Scientist: The target is a bacterial PilZ domain-containing protein: MSDQTVFISSRNTATFRCPQCGQAKTADVSQYATFGKKVTVTCTCGCGHRFRCRLENRRQYRKGVDLPGRFTLLGEDGTKDTGLVRVVDLSATGLQMQLTVARSFTVGAELIVEFRLDDRKRTPMRKRVIVRNIRGQSVGASFHPNELDDPALGFYLLP

The starting minibinder is: GPDLFFLEARRDENGRPKVRVLLLLRFTDGTGAWADGIAWRDEDDPNIVYDEWEFDWNKVRPLQ

This is the structural model for those sequences.
């Protein structure tokens, strides 16, 4: 049995439509859209019908990669902390990376992450990112809003 | 105000860590519902990975 597929709009909304009675509700799903995995939502409609929706955001497809790079954390006093990373997945809105050495920076920290795509041209990437999750040496980050709309990255991520 | 509350940590039958959460779904008509969900602690992502949620349209209420 396949779930109903629901595509997330450009304004981060999803419409849940009951297959039994046709009623629909539109929700802001921005919290789902930021963190990348497919999300299943089970709805119980006012008519009593229960159905499942799989949310998909094609712009948040995360490509598995293995790209060496570096991060730079800027201190408020101009102090910098830098280190080596491996970028392990990449999407239009963010990345996951493995630090070579554990760090103590926190969720919300801003970093500059530099790496090259493994495309034919070895396209250089320099992204300002905001840390969203940390597990040991594994760090997930979203691109700063000013880093969105990168055509070279968009082309790289096409399936 | 917060749109997510952590309720409890548990493990599935295979030992994978899960977290039970409530997420406030905000609908475009100004109403909302609390969605009850299970999220995974991904081995490669130390924070919450959102996975499964459910909500009941009969529990949709106006938001303040």
């Amino acid at each position: 049995m396949s779930d109903q597929t629901v595509f997330i709009s450009s304004r981060n909304t999803a419409t849940f439509r009951c297959p039994q009675c046709g009623q629909a509700k539109t929700a802001d799903v921005s919290q789902y859209a930021t963190f990348g995995k497919k999300v299943t939502v089970t709805c119980t409609c006012g008519c009593g019908h229960r159905f499942r929706c799989r949310l998909e955001n094609r712009r948040q497809y995360r490509k598995g990669v293995d790209l060496p790079g570096r991060f730079t954390l800027l201190g408020e006093d101009g102090t910098k902390d830098t280190g080596l990373v491996r970028v392990v997945d990449l999407s239009a809105t963010g990345l996951q990376m493995q630090l070579t050495v554990a760090r103590s920076f926190t969720v919300g920290a801003e970093l500059i992450v530099e790496f090259r795509l493994d495309d034919r041209k070895r396209t250089p990437m320099r992204k300002r990112v905001i840390v969203r999750n940390i597990r040991g040496q594994s760090v997930g980050a979203s691109f700063h809003p000013n880093e969105l709309d990168d055509p070279a990255l968009g082309f790289y991520l096409l399936p | 105000g917060p749109d997510l509350f952590f309720l409890e940590a548990r493990r599935d039958e295979n030992g994978r860590p899960k977290v039970r959460v409530l997420l406030l779904l905000r609908f475009t008509d100004g109403t909302g519902a609390w969605a009850d969900g299970i999220a995974w602690r991904d081995e490669d992502d130390p924070n919450i990975v959102y996975d499964e949620w459910e909500f009941d349209w009969n529990k949709v209420r106006p938001l303040q």

Colleague: All structures and binding outcomes here come from computation, not from experiment.

Scientist: What does Glu43→His, in a binder loop, do?

Colleague: It is predicted to leave the complex about as stable as before. Neither glutamate nor histidine keeps a consistent contact with the target, so the negative charge seems to matter little here. The starting design remains the baseline.

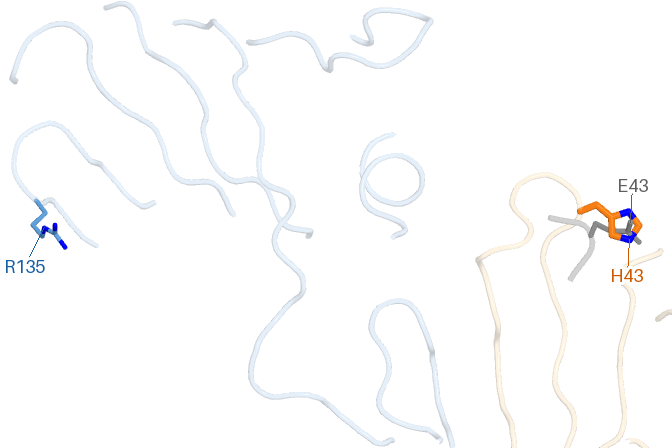
Glu43→His with target Arg135, showing the old side chain in gray, the new one in orange and the target in blue. These views use one predicted model apiece and draw its polar contacts as dashes; some don't hold up in repeat predictions, and the text doesn't count them.

Scientist: And Leu23→Ile, on the binder's second strand?

Colleague: Predicted stability hardly changes. Leucine rests against target Tyr32, while isoleucine, its equally hydrophobic isomer, reaches target Gln31 as well. That extra contact brings no evident benefit, so Leu23 stays.

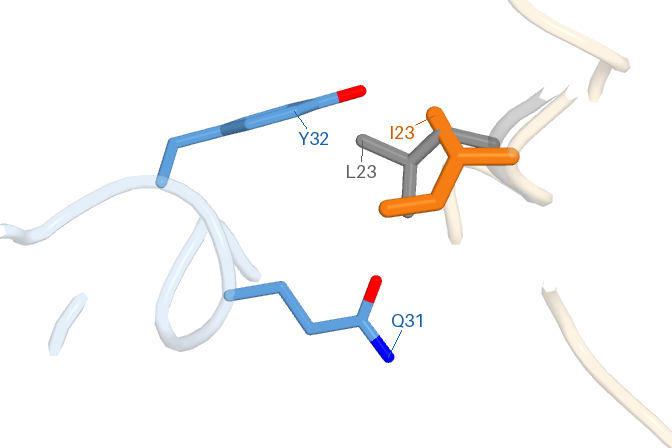
Leu23→Ile with target Gln31 and Tyr32.

Scientist: What about Phe27→Glu, on the same strand?

Colleague: That swap is predicted to destabilize the complex severely. The phenylalanine lies against target Lys25, Thr26 and Ala27, whereas the glutamate variant cannot be placed reliably on the target. Despite the nearby lysine, this patch probably suits a broad nonpolar ring better than a carboxylate, which is costly to remove from water. Phe27 is kept.

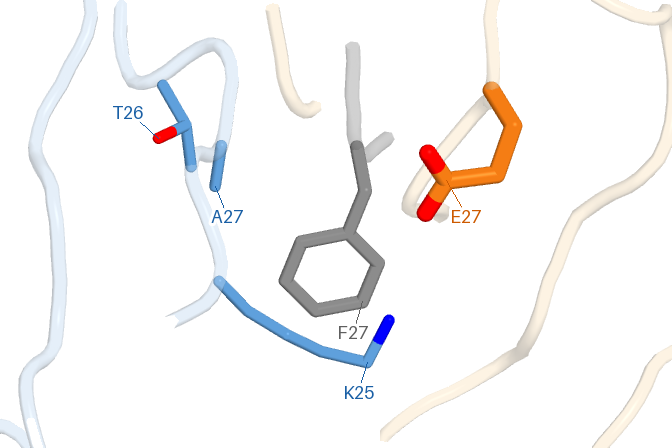
Phe27→Glu, overlaid on the baseline's pose, with target Lys25, Thr26 and Ala27.

Scientist: How does Phe55→Leu fare, on the binder's fourth strand?

Colleague: It is predicted to stabilize the complex. Leucine keeps the backbone hydrogen bonds to target Thr42 and Thr44, though in this model it gives up the ring's contacts with Phe16, Val41 and Cys43. Binder Asp56 also loses touch with target Thr44, but binder Trp57 gains target Cys18 and Cys43. A smaller side chain may let that tryptophan settle in more closely. This variant becomes the baseline.

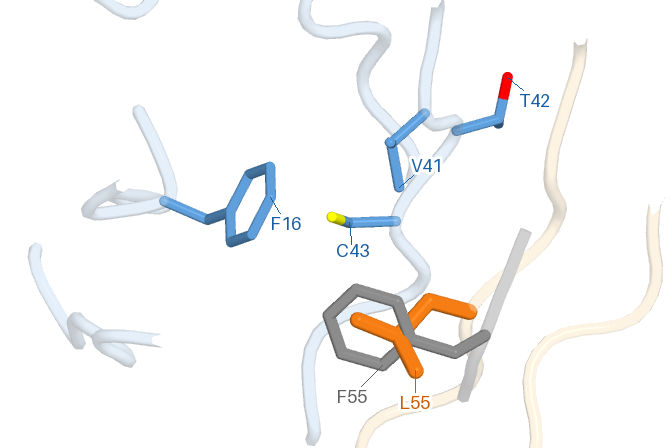
Phe55→Leu with target Phe16, Val41, Thr42 and Cys43.

Scientist: What happens next door, with Glu54→Pro?

Colleague: The swap is predicted to destabilize the complex greatly. Glutamate leans on target Thr42 and forms a salt bridge with target Arg50; with proline, no dependable binding arrangement emerges. Proline removes the charge, lacks an amide hydrogen and restricts the backbone, so it may distort the strand that pairs with the target. Glu54 stays.

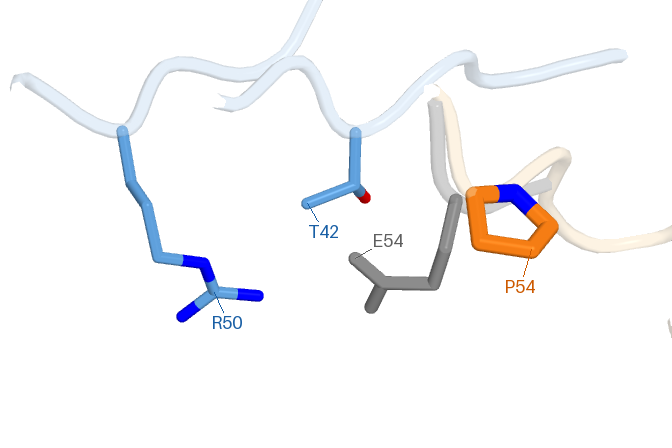
Glu54→Pro with target Thr42 and Arg50.

Scientist: And Trp57→Asn, in the loop after that strand?

Colleague: It is predicted to destabilize the complex sharply. Tryptophan nestles among target Phe16, Cys18, Gln23, Ala24, Lys25, Cys43, Thr44, Cys45 and Phe51, and its backbone hydrogen-bonds to that of Thr44. The variant's position on the target is uncertain. Small, polar asparagine presumably cannot fill this largely nonpolar pocket as an indole ring does, and Trp57 is retained.

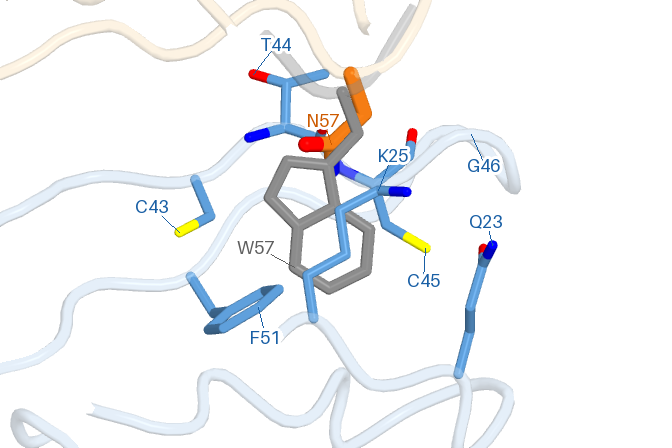
Trp57→Asn, overlaid on the baseline's pose, with target Gln23, Lys25, Cys43, Thr44, Cys45, Gly46 and Phe51.

Scientist: What does Ile48→Tyr do, just before the binder's fourth strand?

Colleague: The complex is predicted to be about equally stable. Isoleucine touches target Lys38, while tyrosine finds no lasting partner. Elsewhere, binder Leu23 picks up target Gln31 and binder Leu25 picks up target Ala27, which might offset the loss. The baseline keeps Ile48.

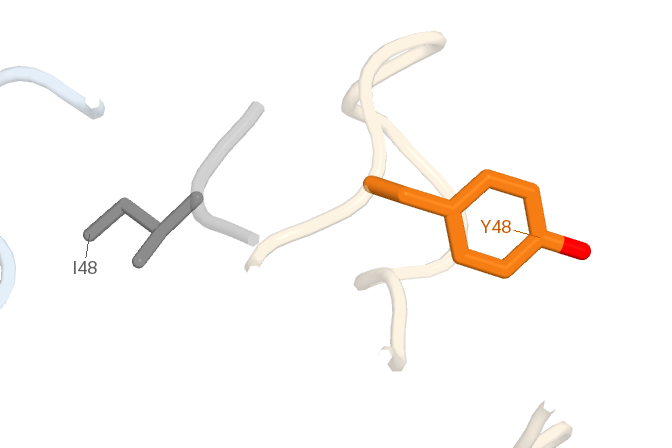
Ile48→Tyr, with the old binder overlaid on the new pose and no target residue near enough to draw.

Scientist: Back on the second strand, how about Arg26→His?

Colleague: This swap is predicted to destabilize the complex. Both residues form a backbone hydrogen bond with target Asp28, and binder Leu55 even gains contact with target Val41, so the contacts do not explain the decline. Arg26 stays.

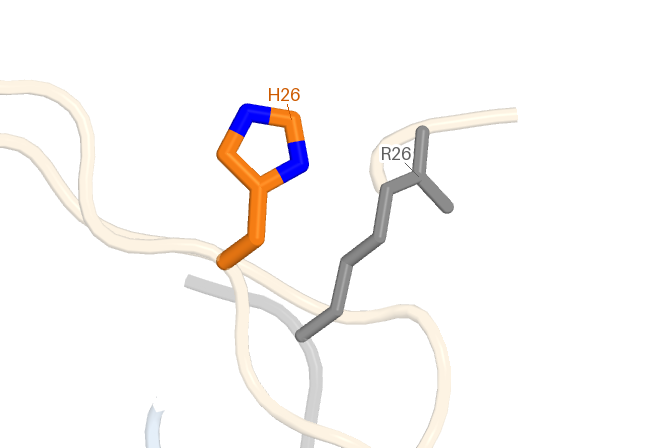
Arg26→His, with no target residue near enough to draw.

Scientist: What comes of Asp51→Tyr, on the fourth strand?

Colleague: Tyrosine is predicted to stabilize the complex. It preserves aspartate's backbone hydrogen bonds to target Lys38 and Thr40 and its contact with Val39, and also lies against Lys37. An aromatic ring plausibly suits the valine and the lysine's hydrocarbon stem better than a short carboxylate does.

Other contacts appear too: binder Asp3 meets target Gln31, binder Thr28 adds a hydrogen bond to the backbone of target Thr26, and binder Val49 pairs its backbone with target Gly36. The benefit may therefore be spread along the interface. Tyr51 joins Leu55 in the baseline.

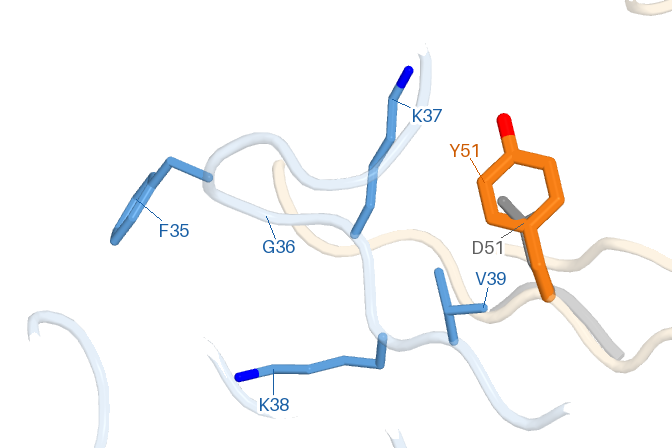
Asp51→Tyr with target Phe35, Gly36, Lys37, Lys38 and Val39.

Scientist: And Thr28→Val, in the loop after the second strand?

Colleague: No real change in stability is predicted. Valine has threonine's shape and keeps both the packing and the backbone pairing with target Thr26. Lacking a hydroxyl, it loses the additional hydrogen bond there, and binder Asp3 lets go of target Gln31. Both contacts appear dispensable, but the baseline keeps Thr28.

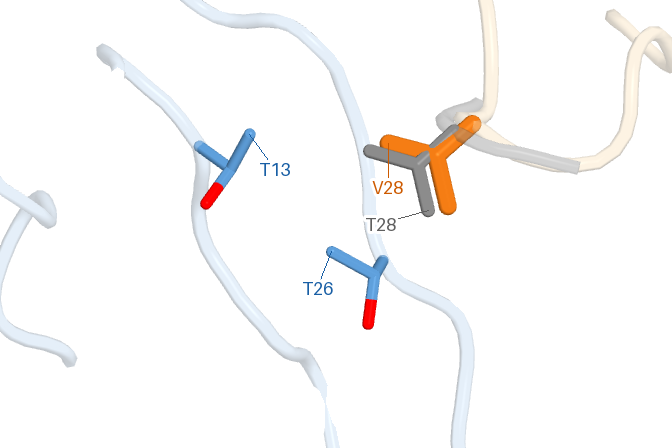
Thr28→Val with target Thr13 and Thr26.

Scientist: What about Val49→Tyr, on the fourth strand?

Colleague: It is predicted to neither stabilize nor destabilize the complex appreciably. Either residue hydrogen-bonds to target Gly36 and Lys38 through main-chain atoms, and the larger ring adds no contact. Val49 remains.

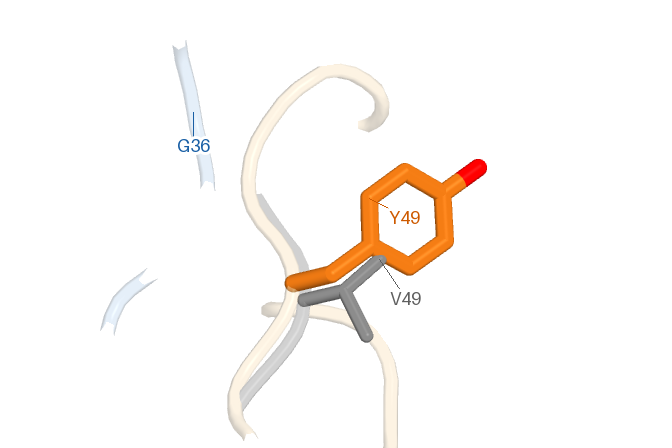
Val49→Tyr with target Gly36.

Scientist: How does Glu54→Asp compare with the baseline?

Colleague: Predicted stability is much the same. The shorter aspartate loses contact with target Thr42 but holds the salt bridge to Arg50. That suggests proline's problem lies in backbone geometry or lost charge more than in lost packing, although these variants cannot separate the two. Glu54 is kept.

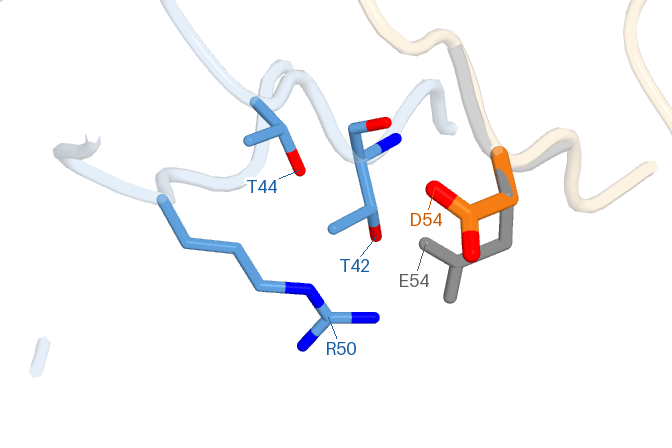
Glu54→Asp with target Thr42, Thr44 and Arg50.

Scientist: And Leu55→Met, beside it?

Colleague: The swap is predicted to be roughly neutral for the complex. Backbone bonds to target Thr42 and Thr44 persist. Leucine's contact with target Val41, present in this baseline, disappears, as does binder Glu54's with target Thr42. The position seems to accept either of these aliphatic side chains, both less bulky than phenylalanine. Leu55 stays.

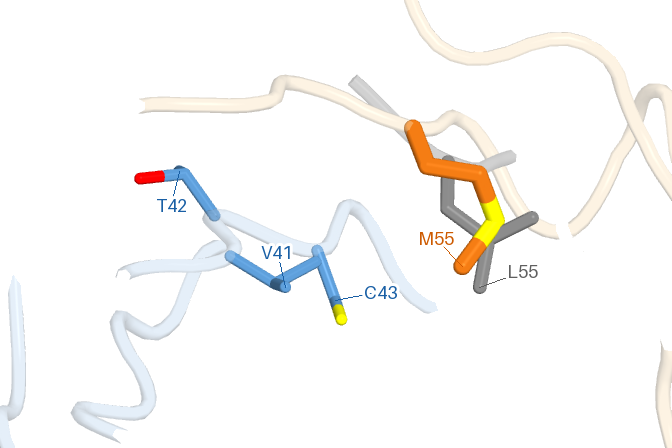
Leu55→Met with target Val41, Thr42 and Cys43.

Scientist: What does Leu23→Tyr do on the second strand?

Colleague: It leaves predicted stability essentially unchanged. Like isoleucine, tyrosine touches target Gln31 in addition to Tyr32. Binder Tyr51 also reaches target Tyr32, while binder Asp3 loses target Gln31. This spot apparently tolerates several shapes without rewarding extra bulk, and Leu23 remains.

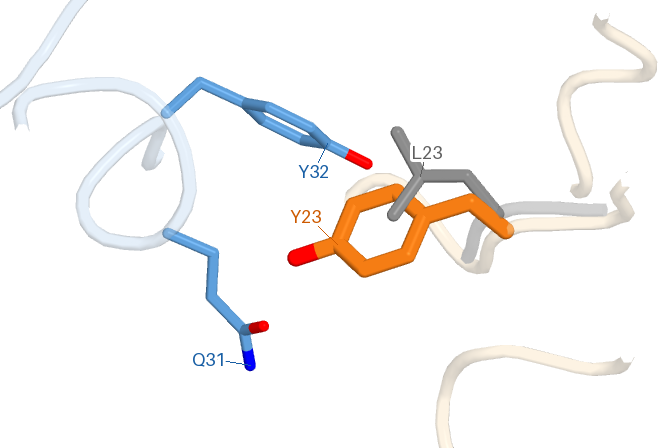
Leu23→Tyr with target Gln31 and Tyr32.

Scientist: How about Val49→Ile, on the fourth strand?

Colleague: The complex is predicted to hold together about as well as before. Both residues are beta-branched and suit a strand, and both make the same backbone bonds to target Gly36 and Lys38. Together with the tyrosine variant, this points to a position that works mainly through its backbone. The baseline is unchanged.

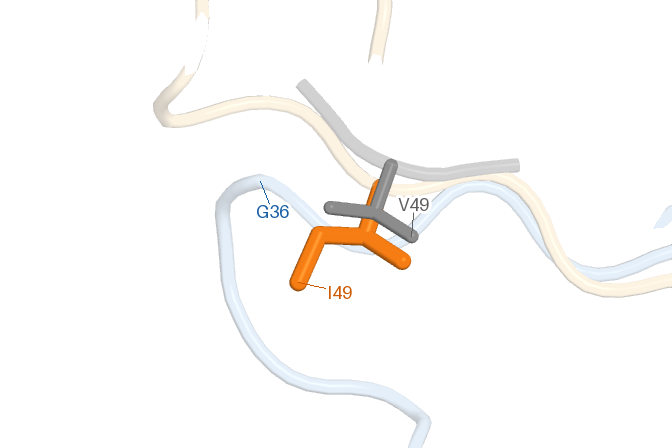
Val49→Ile with target Gly36.

Scientist: And Trp53→Phe, further along that strand?

Colleague: Phenylalanine is predicted to stabilize the complex. It keeps tryptophan's backbone bonds to target Thr40 and Thr42 and its contact with Val41, and also sits against Val39. Binder Asp3 loses target Gln31. The smaller ring may fit better over the valines, whose side chains project from the same face of the target strand. This variant becomes the baseline.

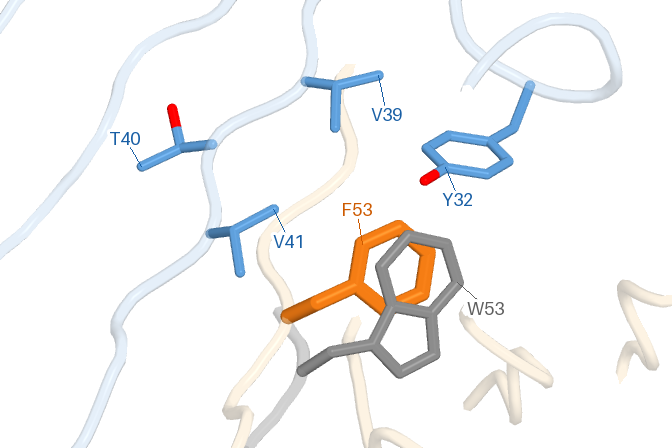
Trp53→Phe with target Tyr32, Val39, Thr40 and Val41.

Scientist: Which design is best overall?

Colleague: The one carrying Asp51→Tyr + Trp53→Phe + Phe55→Leu, a combination predicted to stabilize the complex greatly relative to the start. Its sequence is: GPDLFFLEARRDENGRPKVRVLLLLRFTDGTGAWADGIAWRDEDDPNIVYYEFELDWNKVRPLQ

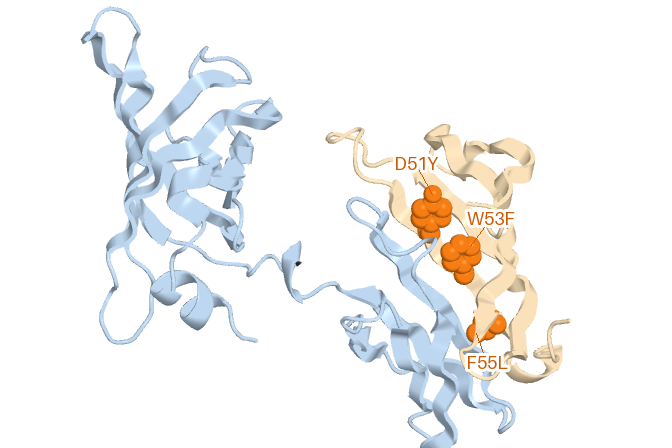
The whole final complex, with the target in pale blue, the binder in pale orange and the side chains that differ from the start as orange spheres.

Scientist: So what does this target want from a binder?

Colleague: The predictions favor backbone pairing along two stretches of the target. Binder positions 49, 51, 53, 55 and 57 follow the target from Gly36 to Thr44, while binder positions 26 and 28 pair with target Asp28 and Thr26.

On that framework, they favor side chains that fit the local surface, which are not always the largest. Tyrosine at 51 covers target Lys37 and Val39, phenylalanine at 53 covers Val39 and Val41, and leucine or methionine suits 55. Tryptophan at 57 fills the pocket around target Phe16, Cys43 and Phe51, and phenylalanine at 27 lies along target Lys25 to Ala27. Either acidic residue at 54 pairs with target Arg50, and arginine is preferred over histidine at 26 for unclear reasons.

Binder positions 23, 28, 43, 48 and 49 tolerate the swaps tried but gain nothing clear from them. What the predictions most disfavor is replacing the aromatic ring at 27 or 57 with a smaller charged or polar side chain, or putting proline at 54, within the pairing strand.